# Edits to a minibinder against a helix-turn-helix DNA binding domain protein

The target was a helix-turn-helix DNA binding domain protein.

Target sequence: MGSAHIHDVSASPSERLNLETSYLTVNEVADRYRTTPRTVQRWIREGRLRAVRLPGGRSYRIDEADLAAIEASA

Starting binder sequence: PEEYIKSPDIVRESLDEFESMFKPEDLNILSEKNRRIFNKIKERLKEKVILLEENGPSEENGISVKEMDRYWDLLGPILDDYDERAAAQ

Backbone model:
């Protein structure tokens, strides 16, 4: 580990892309299921869809693995 | 120490997400109080995008994480208000 390291530059581009592709925004989930962002927010509030708020004042992020809960209940 | 969002792209992403929750005509369904709160959040974020784009990243031009988190926390009750009022229509 060099002193210039906790940059995202020391992480490979594929590591950064893998992180981004494993998490979706509310709007991306809404687009995937052809619904509205308001509906996805409702799923989260009702506990039907697991979501987390990332640090830094970001909105909800949804792990693709957790989408199975919505598909199963549909 | 208090953290700040200084990226206009992050603030714009958040603004776009807030704007996607309602079409303008749907805002009339909310209570007057919640409509005003929601519109104030959007106007604040628009102001910060402009400041960050025109004057650059700084705490002064940005928005604190604490303030942004408060806006996300307010969204839930506003959406509940909409759902309740729309169901009564």
């Amino acid at each position: 580990m060099g002193s210039a390291h906790i940059h995202d530059v020391s992480a490979s581009p594929s590591e950064r892309l893998n992180l981004e592709t494993s998490y979706l925004t509310v709007n991306e989930v809404a687009d995937r299921y052809r619904t509205t962002p308001r509906t996805v927010q409702r799923w989260i509030r009702e506990g039907r869809l697991r979501a987390v708020r990332l640090p830094g004042g970001r909105s909800y992020r949804i792990d693709e693995a957790d989408l199975a809960a919505i598909e199963a209940s549909a | 120490p208090e953290e700040y969002i200084k990226s206009p792209d992050i603030v714009r992403e958040s603004l776009d997400e807030f704007e996607s929750m309602f079409k303008p005509e749907d805002l009339n369904i909310l209570s007057e109080k919640n409509r005003r709160i929601f519109n104030k959040i959007k106007e604040r974020l628009k102001e910060k995008v402009i400041l960050l784009e025109e004057n650059g990243p700084s705490e002064e031009n940005g928005i604190s994480v604490k303030e942004m988190d408060r806006y996300w926390d307010l969204l839930g009750p506003i959406l509940d208000d909409y759902d309740e009022r729309a169901a009564a229509q």

All structures and binding outcomes described here were predicted by computation, and none was measured.

## 1. Leu75→Tyr and Asp83→Glu

Leu75→Tyr and Asp83→Glu, both in binder helix 4, were together predicted to diminish binding sharply relative to the starting design. Leu75 had only grazed target Gln41, while Asp83 had formed a salt bridge with target Arg42. The variant could not be placed reliably on the target, so either the bulkier ring or the longer acid could have been responsible.

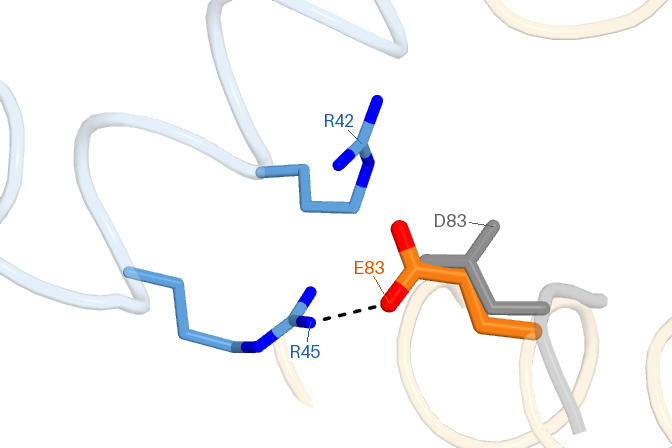
Asp83→Glu is shown near target Arg42 and Arg45, with the old side chain in gray, the new one in orange and target residues in blue. Each close-up shows one of several predicted models, with close polar atoms joined by dashes; the description keeps to bonds found in a majority of the models.

## 2. Trp72→Tyr

Trp72→Tyr, in helix 4, was predicted to improve binding. The tryptophan had rested against target Arg53 and Ser59 and hydrogen-bonded to the backbone of target Gly57. Tyrosine gave up that bond, kept the packing and also reached target Tyr60. Elsewhere, binder Ile5, Glu17 and Ser20 gained contact with target Gly57, Val26 and Pro37, respectively, although Glu17 lost its hydrogen bond to target Ser59. The smaller ring may have let the binder settle more closely against the target loop. This variant became the best design so far.

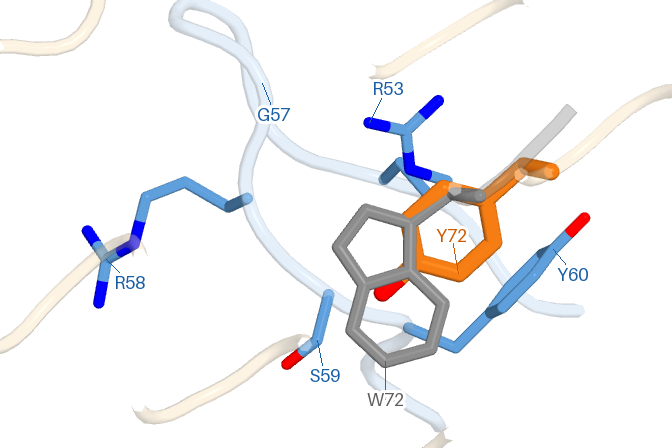
Trp72→Tyr is shown with target Arg53, Gly57, Arg58, Ser59 and Tyr60.

## 3. Glu13→Ser and Met21→Gln

Combining Glu13→Ser and Met21→Gln in helix 1 was predicted to impair binding severely. Glu13 had formed salt bridges with target Arg58 and Arg61. Met21 had lain against target Pro37 and Gln41, with a backbone hydrogen bond to target Arg38. No dependable binding arrangement emerged. Losing the charge and making a hydrophobic contact polar were both plausible causes, but they were not separated.

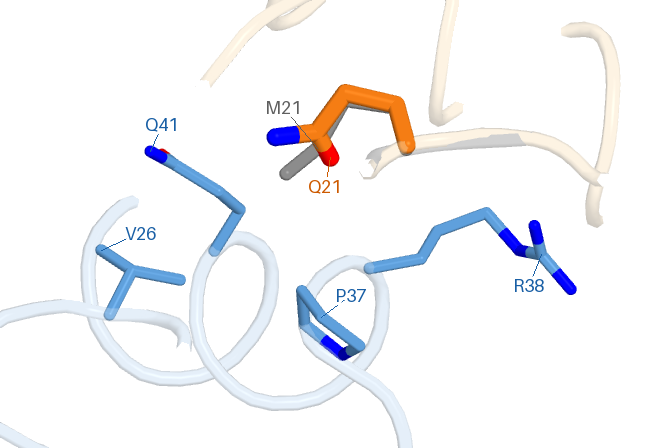
Met21→Gln is shown near target Val26, Pro37, Arg38 and Gln41, with the variant overlaid on the earlier design's pose.

## 4. Asp26→Glu

Asp26→Glu, in binder helix 2, was predicted to boost binding. The aspartate had made only marginal contact with target Arg38, whereas the glutamate formed a salt bridge with it. The extra methylene group probably brought the negative charge within easier reach of the arginine. The edit was carried forward alongside Tyr72.

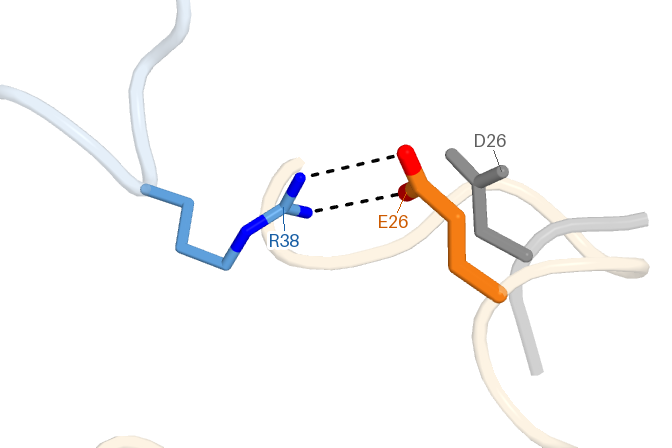
Asp26→Glu is shown beside target Arg38.

## 5. Glu2→Pro

Predicted binding was essentially unchanged by Glu2→Pro, in the binder's N-terminal loop. Neither residue made lasting contact with the target, which probably explained why a change in both charge and backbone flexibility mattered so little. Glu2 was retained.

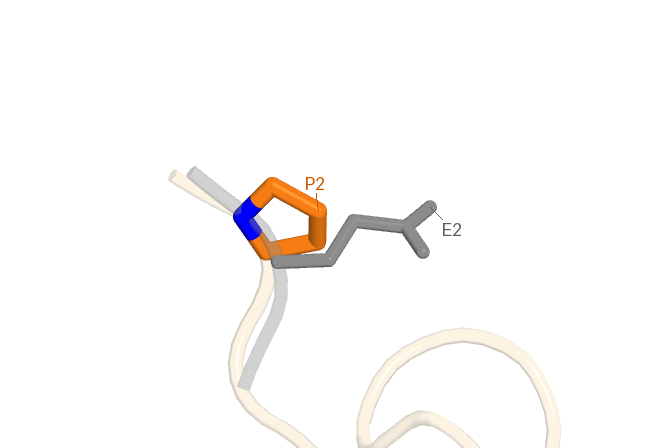
Glu2→Pro is shown, with no target residue close enough to be drawn.

## 6. Ile5→Leu

Ile5→Leu, in the same loop, was predicted to diminish binding greatly. Isoleucine had sat against target Gly57, but leucine met target Gly56 instead. Binder Val65 lost contact with target Gly57 and binder Tyr72 with target Ser59, while binder Ser14 gained a hydrogen bond to the Ser59 backbone. Because glycines expose the backbone directly, the fit here may have been sensitive to where a side chain branched. Ile5 stayed.

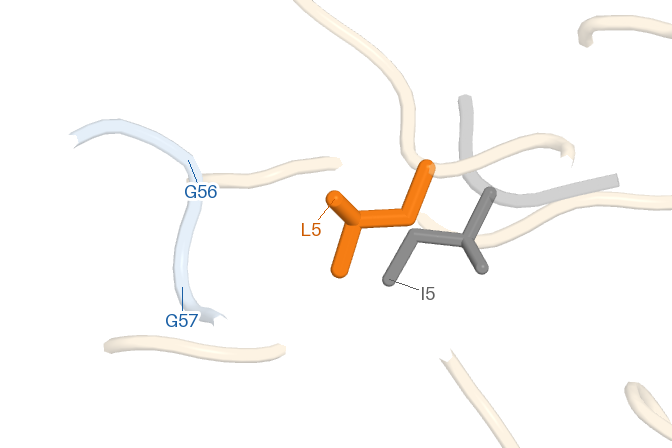
Ile5→Leu is shown next to target Gly56 and Gly57.

## 7. Phe22→Gln

Phe22→Gln, in the loop after helix 1, was predicted to impair binding strongly and was not kept. The phenylalanine had packed against target Arg38, and without it the position of the binder was uncertain. An aromatic ring offers arginine a broad surface and can attract its positive charge, an interaction that a flexible amide probably could not replace.

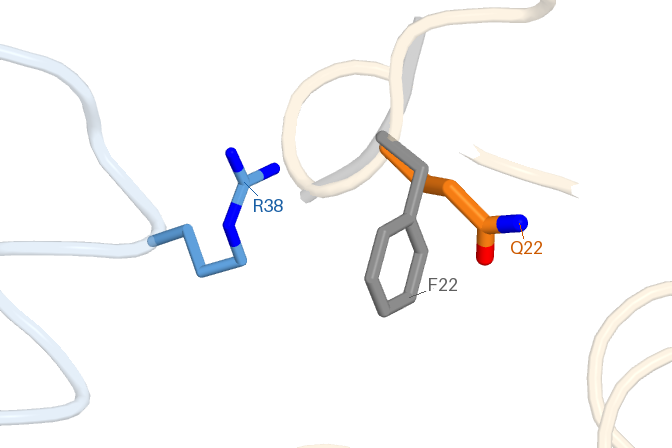
Phe22→Gln is shown near target Arg38, with the variant superimposed on the earlier design's pose.

## 8. Glu26→Phe

Replacing the binder's helix 2 glutamate, Glu26→Phe, was predicted to diminish binding markedly. The salt bridge with target Arg38 gave way to a glancing contact. Binder Met68 also lost contact with target Gly57, as did binder Leu79 with target Arg45. Although a ring suited Arg38 from position 22, position 26 appeared to need a negative charge, and Glu26 was retained.

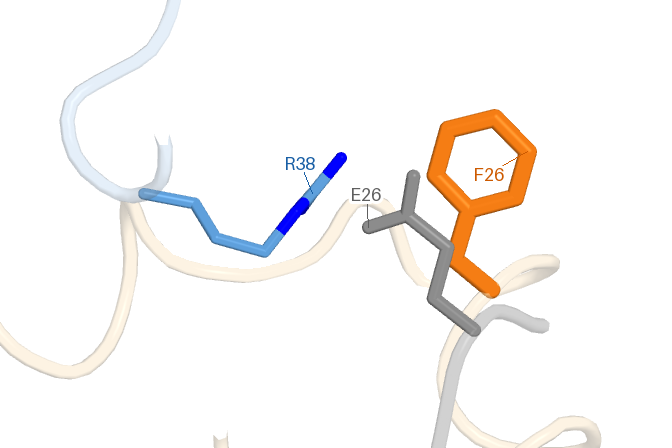
Edit Glu26→Phe is shown with target Arg38.

## 9. Glu13→Asp and Asp80→Pro

Glu13→Asp in helix 1, paired with Asp80→Pro in helix 4, was predicted to impair binding heavily. Glu13 had paired with target Arg58 and Arg61 and had both touched and hydrogen-bonded to target Ser59. Asp80 had formed a salt bridge with target Arg45. The variant yielded no trustworthy complex. The shorter acid may have fallen short of its partners, and proline removed a charge and could have distorted the helix, but neither edit was tested alone.

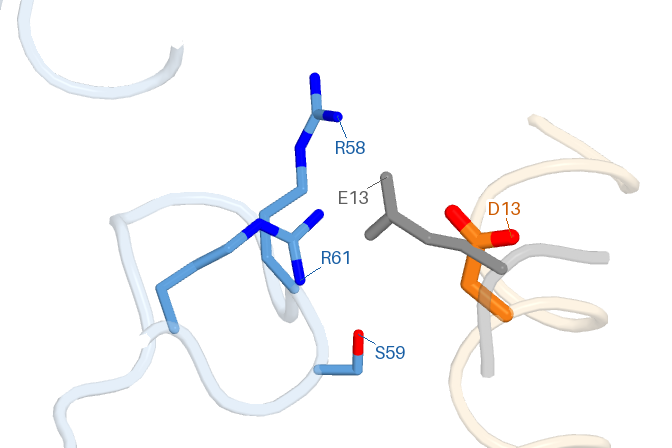
Glu13→Asp is shown with target Arg58, Ser59 and Arg61.

## 10. Phe22→Lys

The loop edit Phe22→Lys was predicted to diminish binding drastically and was dropped. The ring that had lain against target Arg38 was again removed, and again the binder found no reliable placement. Lysine may have repelled the arginine, but because neutral glutamine had also fared poorly, loss of the ring was the simpler explanation.

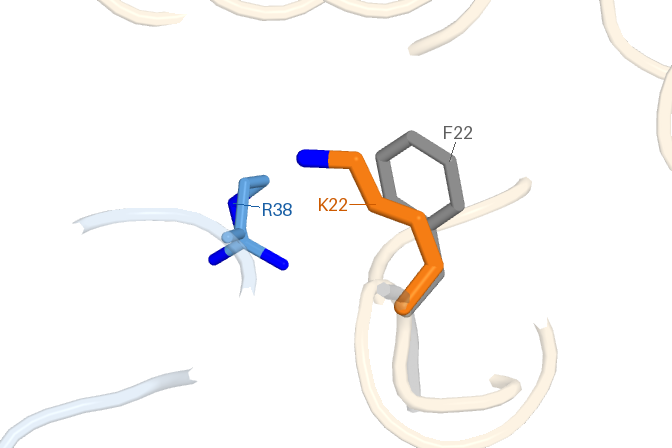
Phe22→Lys is shown near target Arg38, with the variant laid over the earlier design's pose.

## 11. Glu17→Trp and Asp83→Asn

Together, Glu17→Trp in helix 1 and Asp83→Asn in helix 4 were predicted to impair binding substantially. In the best design so far, Glu17 touched target Val26 and hydrogen-bonded to target Gln41, while Asp83 formed salt bridges with target Arg42 and Arg45. How the variant would sit on the target remained unresolved. Crowding by tryptophan or the removal of negative charge facing a basic surface could have accounted for the result.

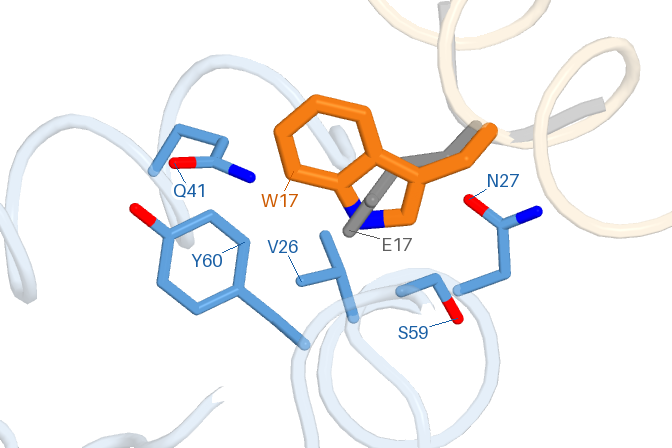
Glu17→Trp is shown among target Val26, Asn27, Gln41, Ser59 and Tyr60, with the variant overlaid on the earlier design's pose.

## 12. Leu79→Met

Leu79→Met, in helix 4, was predicted to diminish binding. Leucine had nestled against Arg38, Gln41 and Arg45 of a target helix, and methionine kept the first two but exchanged Arg45 for Arg42. Binder Met21, Met68 and Tyr72 lost contact with target Pro37, Gly57 and Ser59, respectively. The compact, branched leucine may have seated the binder better than a flexible chain did, and it was retained.

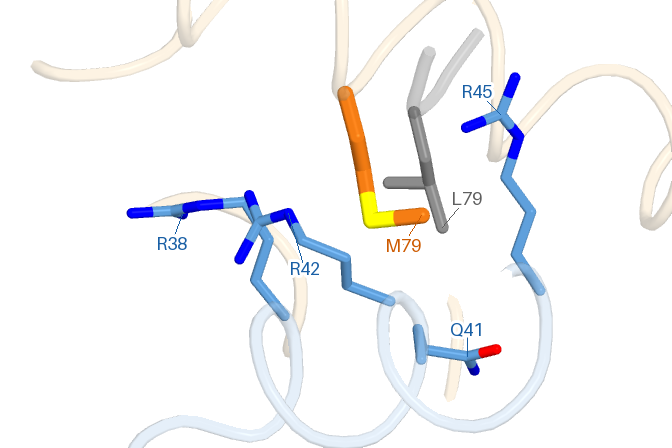
Leu79→Met is shown against target Arg38, Gln41, Arg42 and Arg45.

## 13. Ser14→Asn and Leu75→Asn

Ser14→Asn in helix 1 and Leu75→Asn in helix 4 were jointly predicted to improve binding. Ser14 had only brushed target Gly57, Arg58 and Ser59, whereas Asn14 hydrogen-bonded to the backbone of Gly57 and Ser59 and rested against Ser59. Asn75 replaced a faint contact with target Gln41 by a hydrogen bond. Binder Glu17 gained contact with target Ser59 and a bond to the backbone of target Tyr60, and binder Asp83 added packing against target Arg42.

In exchange, binder Ser20 lost its hydrogen bond to target Asn27, and binder Met21 and Val65 lost contact with target Pro37 and Gly56, respectively. Amides can both donate and accept hydrogen bonds, which probably suited these polar sites, although the credit could not be divided between them. Both edits were carried forward.

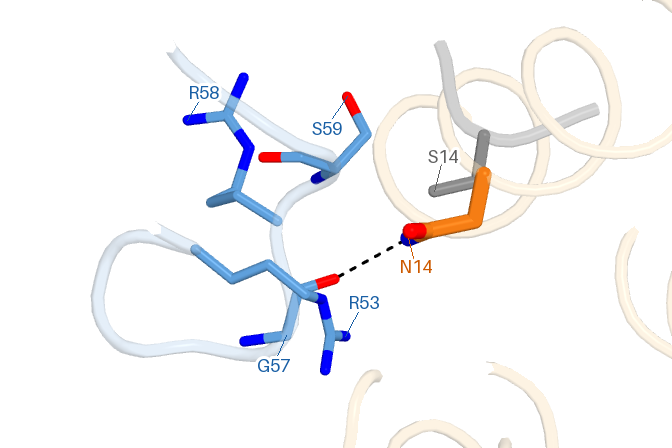
Ser14→Asn is shown with target Arg53, Gly57, Arg58 and Ser59.

## 14. Ile10→Val

Ile10→Val, in helix 1, was predicted to leave binding about the same. Both residues lay against target Arg58, suggesting that the extra carbon of isoleucine contributed little. The best design so far kept Ile10.

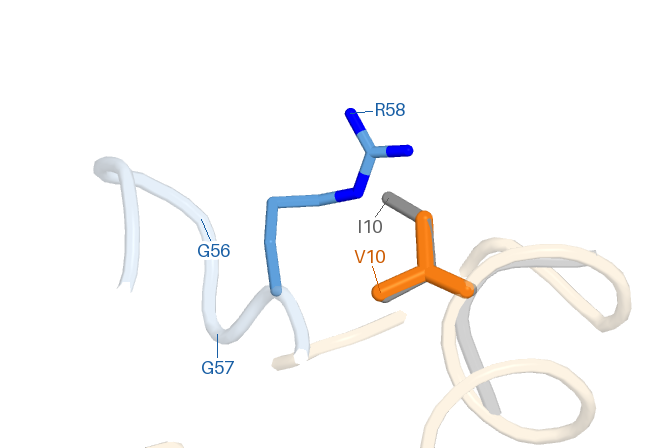
Ile10→Val is shown near target Gly56, Gly57 and Arg58.

## 15. Gly76→Pro

Gly76→Pro, within helix 4, was predicted to impair binding sharply. Proline packed against target Arg45, which glycine had scarcely reached. Binder Ser20 regained its bond to target Asn27, while binder Asp83 lost its packing against target Arg42. These contacts did not explain so large a decline. Proline lacks a backbone amide hydrogen and may have strained the helix, and the edit was not kept.

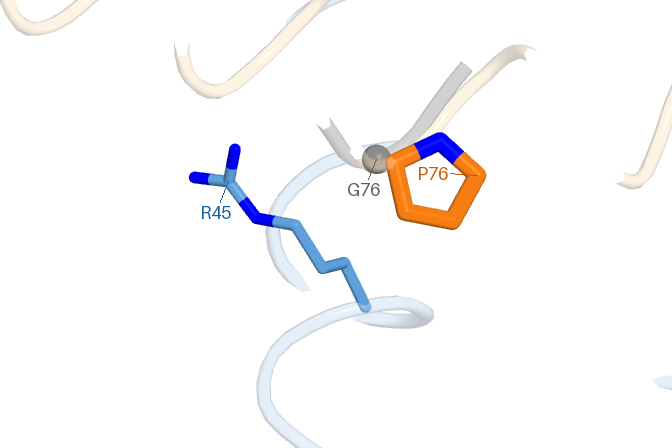
Gly76→Pro is shown beside target Arg45.

## 16. Ile10→Val and Met21→Leu

Ile10→Val combined with Met21→Leu, both in helix 1, was predicted to diminish binding. Val10 preserved the contact with target Arg58. Leu21 kept the backbone hydrogen bond to target Arg38 and the contact with target Gln41, and added packing against Arg38. Since Ile10→Val alone had made little difference, Met21→Leu was the likelier cause, though the contacts did not reveal why. Neither edit was adopted.

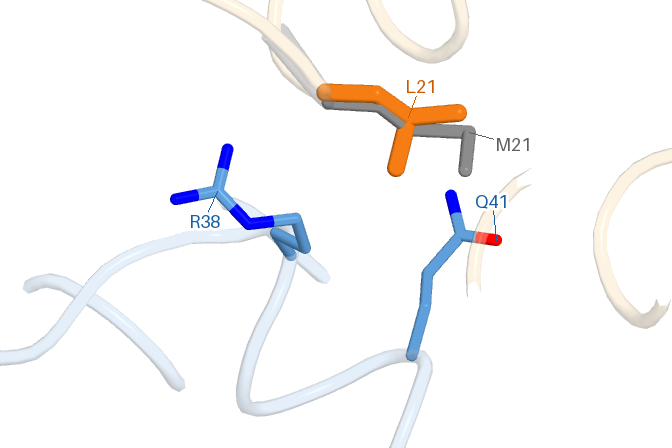
Met21→Leu is shown with target Arg38 and Gln41.

## 17. Glu26→Asp and Tyr72→Trp

Glu26→Asp in helix 2 and Tyr72→Trp in helix 4, which restored two starting residues, were predicted to impair binding greatly. Asp26 did form a salt bridge with target Arg38 in this setting. Trp72 kept contact with target Tyr60 but exchanged target Arg53 for Gln41. Binder Asn14 lost its bond to the backbone of target Ser59, and binder Glu17 lost its packing and backbone bond with Tyr60, although Glu17 and binder Ser20 gained hydrogen bonds to target Ser59 and Asn27, respectively. The larger ring may have disturbed the fit along the target loop, but the two edits were not separated here. Glu26 and Tyr72 were retained.

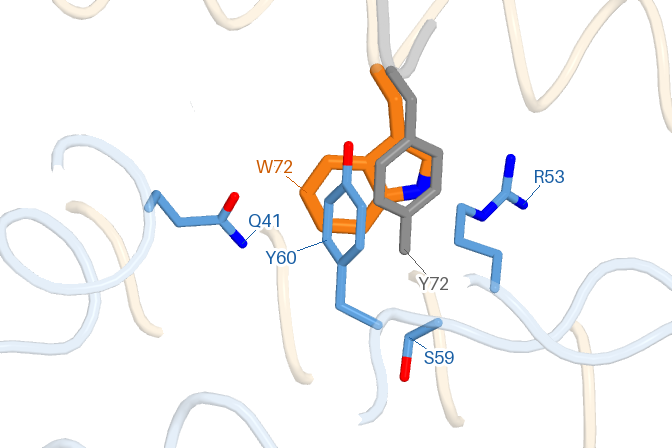
Tyr72→Trp is shown with target Gln41, Arg53, Ser59 and Tyr60.

## The final design and what the target favors

The best design overall was variant 13, which carried Ser14→Asn, Asp26→Glu, Trp72→Tyr and Leu75→Asn. It was predicted to bind far better than the starting design, with a confidently modelled interface.

Final binder sequence: PEEYIKSPDIVRENLDEFESMFKPEELNILSEKNRRIFNKIKERLKEKVILLEENGPSEENGISVKEMDRYYDLNGPILDDYDERAAAQ

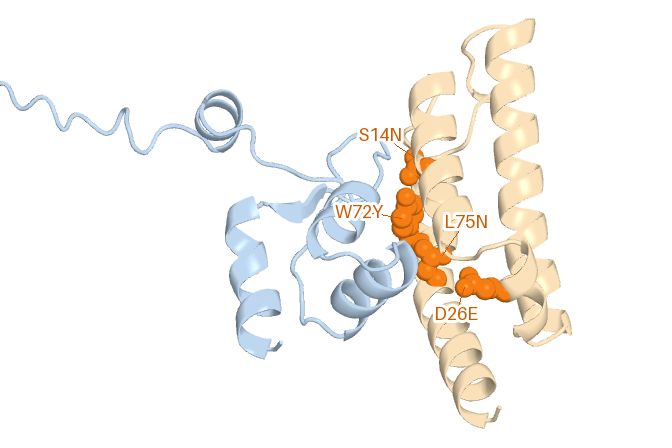
The final complex is shown with the target in pale blue, the binder in pale orange and side chains that differ from the start as orange spheres.

The predictions favored acidic side chains facing this arginine-rich target: binder Glu13 opposite target Arg58 and Arg61, Glu26 opposite Arg38, Asp69 opposite Arg53, Asp80 opposite Arg45 and Asp83 opposite Arg42. Of these binder positions, only 26 was varied alone, and glutamate did best there.

The predictions also favored specific shapes for packing. Binder Phe22 supplied a ring for target Arg38, Tyr72 fitted against target Arg53 and Tyr60, and Ile5 met target Gly57, while binder Leu79 and probably Met21 suited the target helix bearing Gln41. As a pair, binder Asn14 and Asn75 were favored as hydrogen-bond partners for the target's loop backbone and Gln41, with binder Glu17 bonding to the backbone of target Tyr60.

Binder position 2 tolerated proline, and position 10 tolerated valine. The predictions argued against replacing the ring at 22 with a polar or basic side chain, removing the charge at 26, placing proline within helix 4, or assuming that similar hydrophobic residues were interchangeable at 5, 21 and 79.